Q: A tryptophan in a loop of SixA, a bacterial phosphohistidine phosphatase, lies against the sheet of a 70-residue minibinder. The target sequence is: MRHAKSSWDDPRLDDFDRPLAPRGRRAAPLMGREIARRGWLPEQVMVSAARRAWQTWRLVASVLEQEETAAKPEEALYMASPETLVEALRRSGGHAQSILLVGHNPGLETFAGRLCGAGSDEDAKEALLDKFPTAAVARFEIEAGWAELDFGAGRLTHFLRPKDFS

The starting binder is: QRYYLDLSYLDEVFGDDYTVLEERFSPKYLTLSVLVEHEGEKYVAVGALQEDENGPKFVFKEVENLDEDD

Predicted structure:
């Protein structure tokens, strides 16, 4: 998932500390409801420590009734490269049956595009490669264990955007 | 200026028809955020500090449209 739309309004804030904009605060719970409707409840959450990414997860977690899920803000995921994202999943994925990753472009969109392997939904893949907007969700099925995760190992099943549901 | 900007990513994303309106430097995270105007819309671009033979530079890594609905 890409973090929801952020605010530029407060000139005193560092980029790391920029919060969600009002539109982002509306989009995050909307996307949380779409995740819930499909039963895509994560067992593990990996989230960038950037305020906009953390706030995105907190709003999604509220809709999923998962506020008590042990998600830690991770500074290493702030503007992480595709390679950093793969390595984080390999290191931390363990035996989780599902992981939600909340991060930043271009690392996230490049990671998602490169993760697409055989059997990926072609319309979803085309949409993802065209544009990965704020609050969008790319959903993959992965048969490999997390420790063996590599690019091309995912089957993209869905690409959901806030505009698809408003 | 204490640094220079590698605009190659912004040039790739926007072409040559954009204006940098504001810059915000984060000394804590060594990032530069810029407000960009392109075709009447506002964007935030985020650059990370890199070492170069000519000194420290910011290479832009993220672009977010602030105005467009997603």
């Amino acid at each position: 998932m890409r973090h929801a739309k952020s605010s530029w309004d407060d000139p005193r804030l560092d980029d790391f500390d920029r919060p969600l904009a009002p539109r982002g605060r509306r989009a995050a719970p909307l996307m949380g409801r779409e995740i819930a409707r499909r039963g895509w409840l994560p067992e593990q959450v990996m989230v960038s420590a950037a305020r906009r990414a953390w706030q995105t997860w907190r709003l999604v977690a509220s809709v999923l009734e998962q506020e008590e899920t042990a998600a830690k803000p991770e500074e290493a995921l702030y503007m992480a490269s595709p390679e950093t994202l793969v390595e984080a999943l390999r290191r931390s994925g363990g035996h989780a049956q599902s992981i939600l990753l909340v991060g930043h472009n271009p690392g996230l969109e490049t990671f998602a595009g490169r993760l697409c392997g055989a059997g990926s939904d072609e319309d979803a893949k085309e949409a993802l490669l065209d544009k990965f907007p704020t609050a969008a969700v790319a959903r993959f099925e992965i048969e490999a264990g997390w420790a063996e995760l590599d690019f091309g190992a995912g089957r993209l099943t869905h690409f959901l955007r806030p505009k698809d549901f408003s | 200026q204490r640094y220079y900007l590698d605009l190659s990513y912004l040039d790739e994303v926007f072409g040559d028809d954009y204006t940098v309106l504001e810059e915000r430097f984060s000394p804590k995270y060594l990032t530069l955020s810029v407000l960009v105007e392109h075709e009447g819309e506002k964007y935030v671009a985020v650059g990370a500090l890199q070492e170069d033979e000519n000194g420290p530079k910011f290479v832009f890594k993220e672009v977010e449209n602030l105005d467009e609905d997603d």

How do they meet?

A: Binder residues E22, R24, S33, L35, V44 and L66 surround that tryptophan, the target's W8. The binder's fourth strand runs along the target's N-terminal segment, and its acidic tail meets target K5, R23 and K131. All structures and binding changes here are computed, reflecting how a model judges each variant's interface, and none is measured.

Q: What does L66→A do, in the binder's tail?

A: L66 rests against target W8. The mutant ranks far lower than the starting design, with no reliable pose. Alanine probably leaves too little hydrophobic surface against the ring.

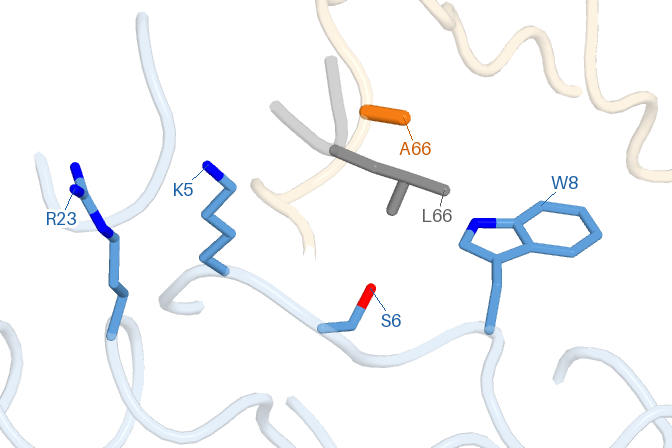
L66→A near target K5, S6, W8 and R23, with the old side chain gray, the new one orange and target residues blue. The close-ups each come from a single predicted structure, whose polar contacts are dashed; the text goes by what most predictions agree on, which may be fewer bonds.

Q: And R24→K/L66→F?

A: R24, on the first strand, hydrogen-bonds to the target backbone at W8 and D10 and lies against W8 and P11; L66 also touches W8. The pair ranks worse and cannot be placed with confidence. Lysine lacks arginine's flat, multi-donor tip and phenylalanine is bulkier than leucine, so either could be responsible.

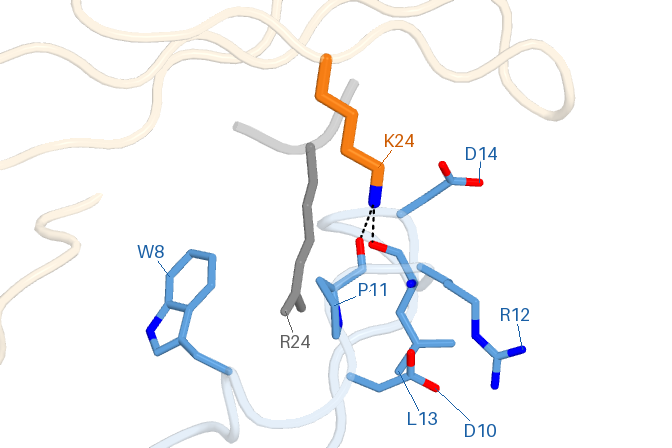
R24→K beside target W8, D10 and P11.

Q: How about T19→I/V44→F?

A: T19, on the first strand, has no lasting target contact, while V44, on the third, sits against target W8. The modelled interface deteriorates sharply, leaving no dependable pose. A phenyl ring may crowd W8, though T19→I could contribute.

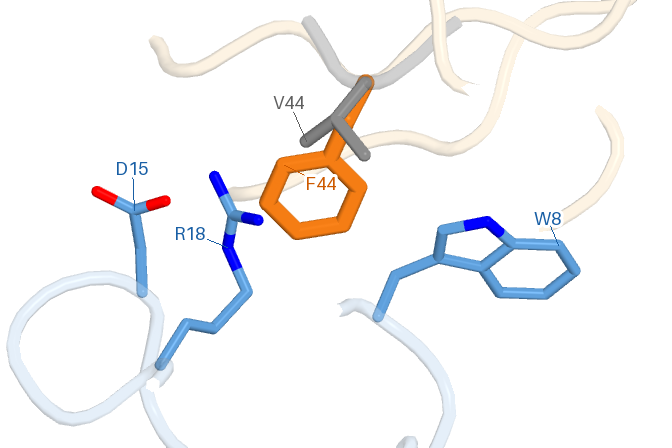
V44→F near target W8, D15 and R18.

Q: What happens with D70→L, at the binder's C-terminus?

A: D70 forms a salt bridge with target K5, hydrogen-bonds to T134 and leans on T134 and P162. The mutant ranks about level, so the starting design remains the incumbent, the best so far. Leucine settles against target A27 instead, and binder Y9 meets target P106. The tail seems able to trade polar contacts for nonpolar ones.

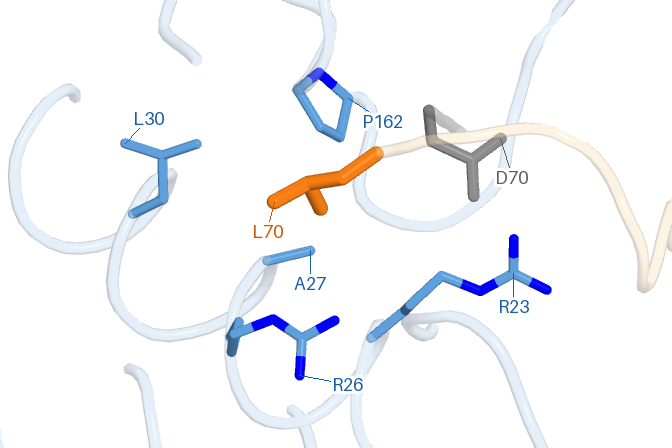
D70→L near target R23, A27 and P162, with the old binder overlaid on the new pose.

Q: What about V63→I, on the fourth strand?

A: V63 hydrogen-bonds through its backbone to target R2. The mutant is predicted to bind much more tightly and becomes the incumbent. I63 keeps that bond and adds a backbone-to-backbone bond with target N105. Binder F60 now meets target P106 and binder K61 meets target M79, while binder E62 and L66 ease away from N105 and W8, respectively. The extra methyl group plausibly reseats the strand while retaining the β-branching that suits a sheet.

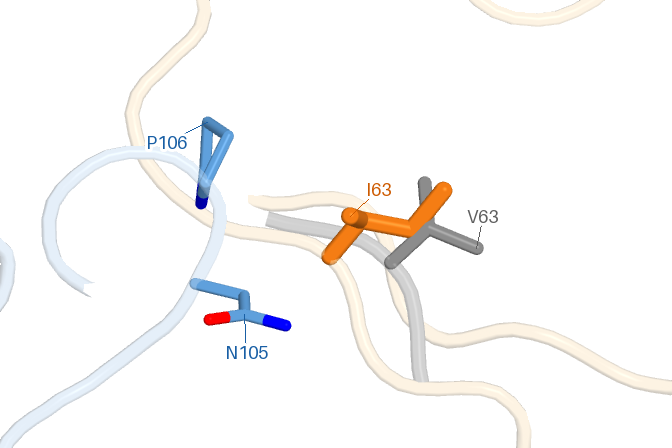
V63→I beside target N105 and P106.

Q: With I63 in place, how does E68→P fare?

A: E68, in the tail, makes backbone hydrogen bonds to target K5 and R23 and a salt bridge with K131. This mutant ranks much worse. Proline lies against R23, and binder E62 and L66 recover their earlier contacts, but the I63–N105 bond and the F60–P106 contact disappear. In this sequence, stiffening the tail seems to undo the strand's new seating.

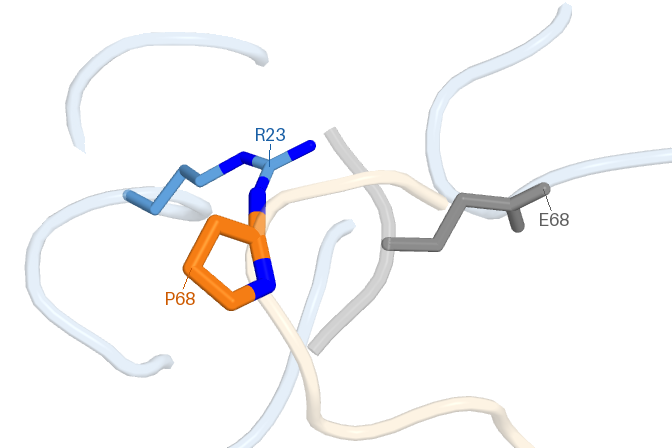
E68→P beside target R23, with the old binder superimposed on the new pose.

Q: And E22→L/L66→K?

A: E22, on the first strand, presses against target W8 and hydrogen-bonds to it; L66 now only grazes target K5, S6, W8 and R23. Predicted binding is far weaker, with no trustworthy pose. Leucine cannot accept the hydrogen bond, and lysine brings positive charge near basic target residues. Either might explain the loss.

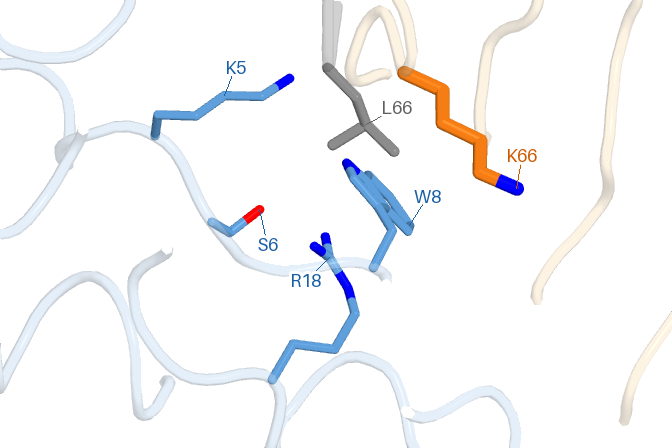
L66→K near target K5, S6, W8 and R18.

Q: What comes of S33→N/N65→W?

A: S33, on the second strand, touches target W8, and N65, on the fourth, bonds through its backbone to target K5. The mutant ranks far below the incumbent, and its placement is uncertain. Both replacements are larger, so crowding is plausible at either position.

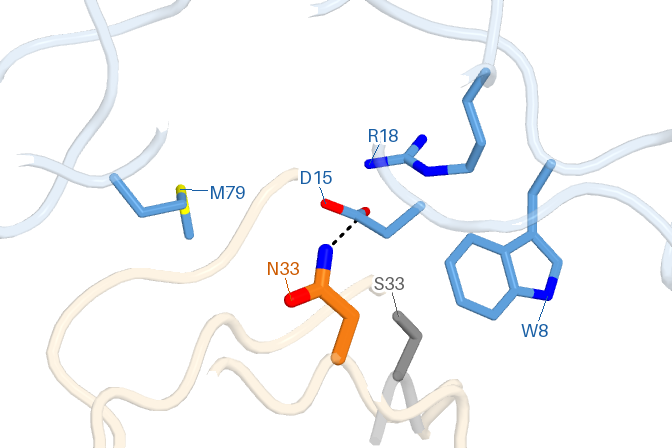
S33→N among target W8, D15, R18 and M79.

Q: What does D16→E do?

A: The binder's D16 sits in a loop without steady target contact. The ranking is essentially unchanged, and the incumbent stays. Glutamate finds no lasting partner either, as might be expected for a conservative swap away from the interface.

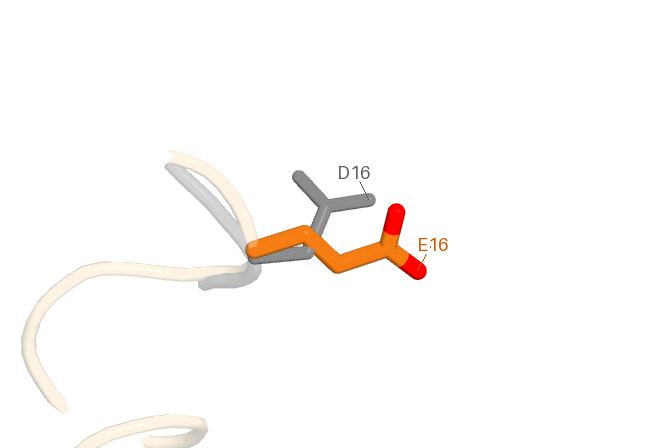
D16→E, with no target residue near enough to draw.

Q: And Y29→R?

A: Y29, in the loop between the first two strands, lies against target F16. The modelled interface improves, and this mutant takes over as incumbent. Arginine keeps the F16 contact and adds a salt bridge with target E75. Its long chain and charged tip appear to suit an aromatic ring with an acid nearby.

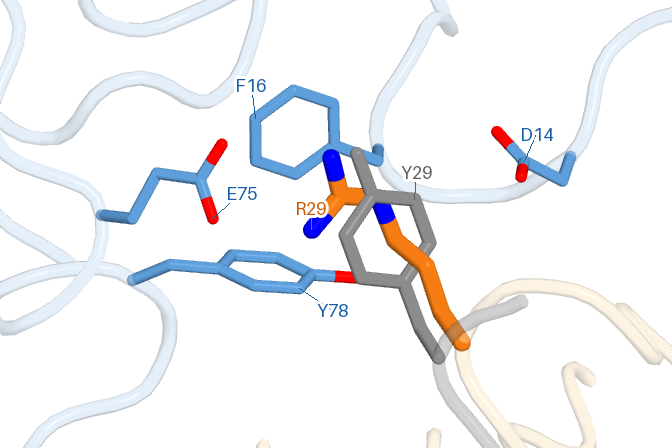
Y29→R near target D14, F16, E75 and Y78.

Q: On that background, what about Y9→F/E68→P?

A: Y9, in the binder's first helix, has no steady target contact. E68 has a backbone bond to target K5 and a salt bridge with K131. The pair ranks higher, and both mutations join the incumbent. F9 stays clear of the target, while P68 rests on R23. Binder D67 gains a backbone bond to K5, D69 forms a salt bridge with it, and E64 meets target H3, though L66 loses a backbone bond to R23.

Neighboring tail residues seem to take over the hold on K5. Since E68→P alone ranks much worse on the earlier background, its effect may depend on F9 or R29, and neither mutation in this pair can be credited alone.

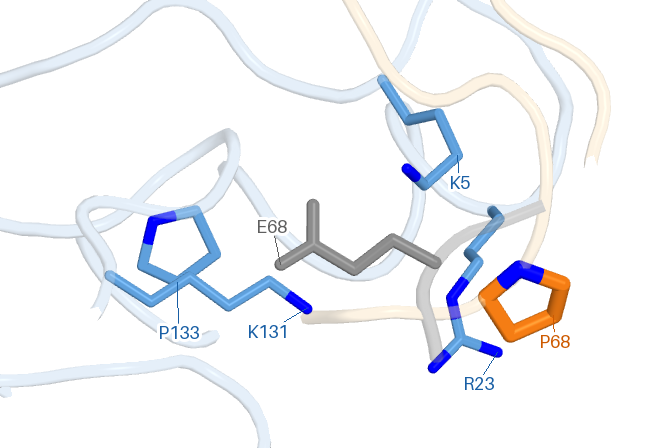
E68→P near target K5, R23, K131 and P133.

Q: How does L66→Q/D70→W turn out?

A: L66 is back against target W8. D70 forms a salt bridge with target R23, touches P162, and hydrogen-bonds to T134 and the backbone of K163. The modelled interface deteriorates greatly, and no convincing pose emerges. Glutamine puts a polar group beside W8, while tryptophan replaces a well-connected acid with bulk; their effects cannot be separated.

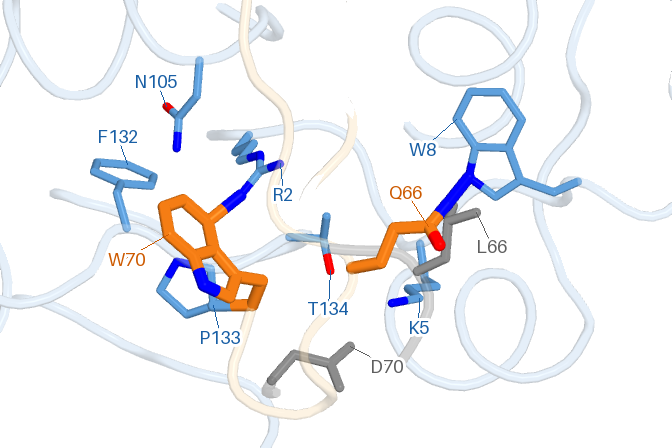
L66→Q/D70→W with target residues including K5, W8, P133 and T134.

Q: What about K61→L?

A: K61, on the fourth strand, lies against target M79. The mutant ranks far lower. Leucine still touches M79, but binder D70 loses its hold on target R23 and T134. The local contacts do not explain that distant change or the size of the drop.

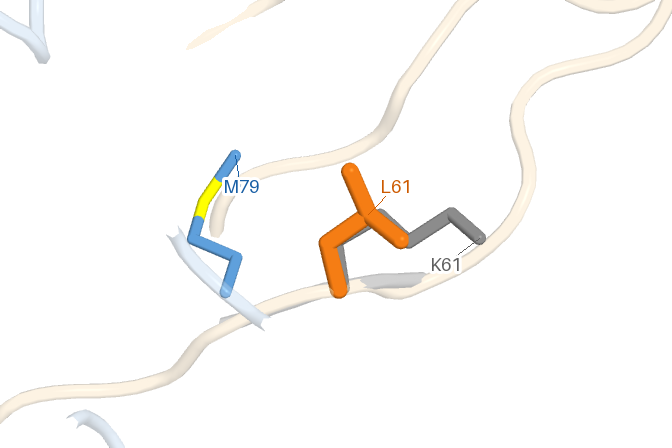
K61→L beside target M79.

Q: And E64→Q?

A: E64, on the same strand, hydrogen-bonds to target S6 and its backbone, touches H3 and T134, and forms a salt bridge with R18. The mutant is predicted to bind much more weakly. Glutamine retains only contact with S6, including a hydrogen bond. Binder V44 also loses target R18, and D70 loosens from R23 and T134. With shape nearly unchanged, the missing negative charge is the likely cause.

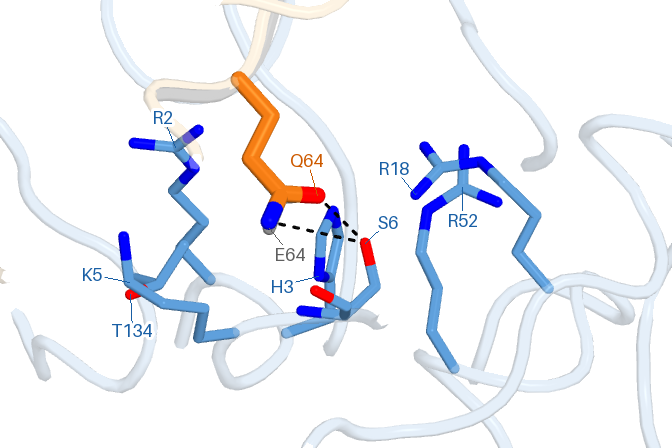
E64→Q among target H3, S6, R18 and T134.

Q: What does V44→D do?

A: V44 nestles against target W8 and R18. The mutant ranks much worse. Aspartate still touches W8 and forms a salt bridge with R18, but it sits near target D15, another acid. Binder E22 loses its hydrogen bond to W8, and the E64–H3 and D70–R23 contacts fade. Repulsion and the cost of burying a charge probably outweigh the new bridge.

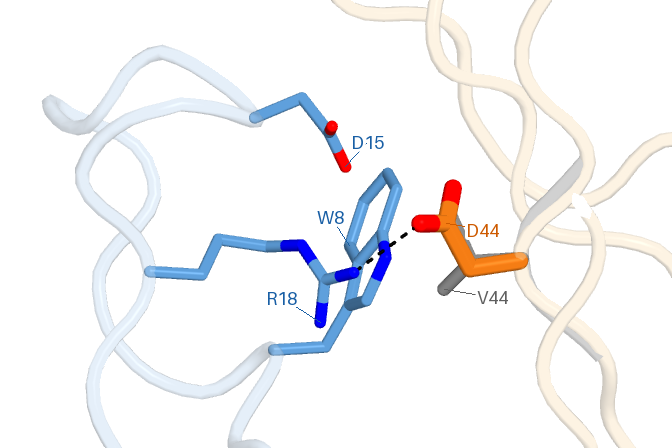
V44→D beside target W8, D15 and R18.

Q: And R29→L?

A: R29 lies on target F16 and pairs with E75. This mutant ranks lower. Leucine touches target F16 and D14 but cannot form the salt bridge. Like tyrosine, it covers the ring without a positive charge, which suggests that the charge gives arginine its advantage.

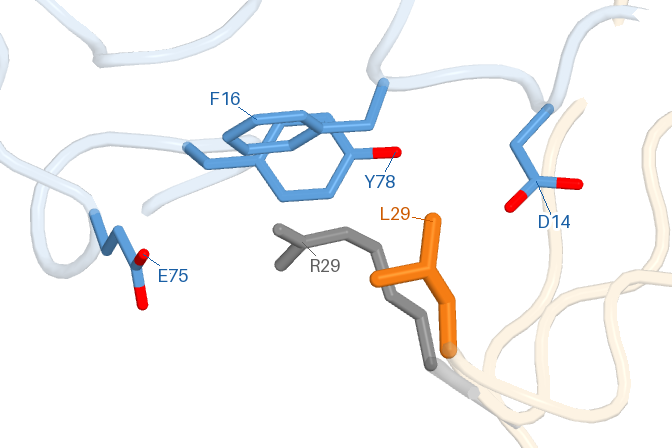
R29→L near target D14, F16, E75 and Y78.

Q: Which design is best overall?

A: The incumbent, carrying Y9→F/Y29→R/V63→I/E68→P, ranks far above the start and has a confidently predicted interface. Its sequence is: QRYYLDLSFLDEVFGDDYTVLEERFSPKRLTLSVLVEHEGEKYVAVGALQEDENGPKFVFKEIENLDPDD

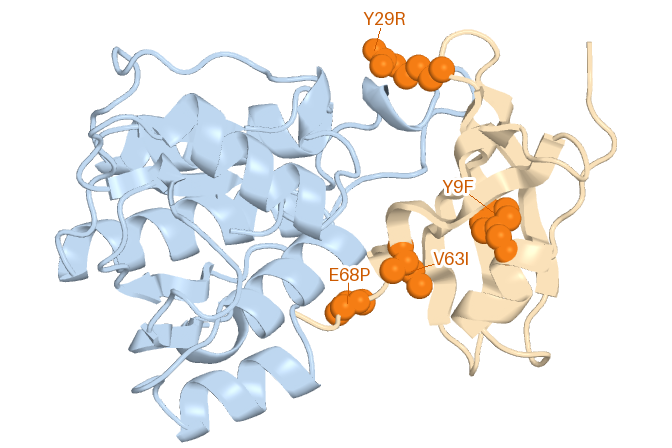
The final complex, with the target pale blue, the binder pale orange and the side chains changed from the start as orange spheres.

Q: What does this target want from a binder?

A: The predictions favor a close fit around target W8, with a compact nonpolar side chain at binder position 44 and leucine at 66. Binder E22 and R24 supply hydrogen bonds there, and S33 and L35 complete the enclosure, though none of these four is varied alone.

Along the fourth strand, they favor isoleucine at 63, whose backbone bonds to target R2 and N105, an acid at 64 for S6 and R18, and lysine over leucine at 61. Binder E62 adds a salt bridge with target R52. At 29, they favor arginine, reaching both target F16 and E75. The acidic tail complements target K5, R23 and K131, although position 70 tolerates leucine in the starting design, and proline at 68 works only in one of the two settings tried.

The changes to avoid, by these predictions, are shrinking binder L66, neutralizing E64, placing an acid at 44 beside target D15 and, less certainly, adding bulk around target W8.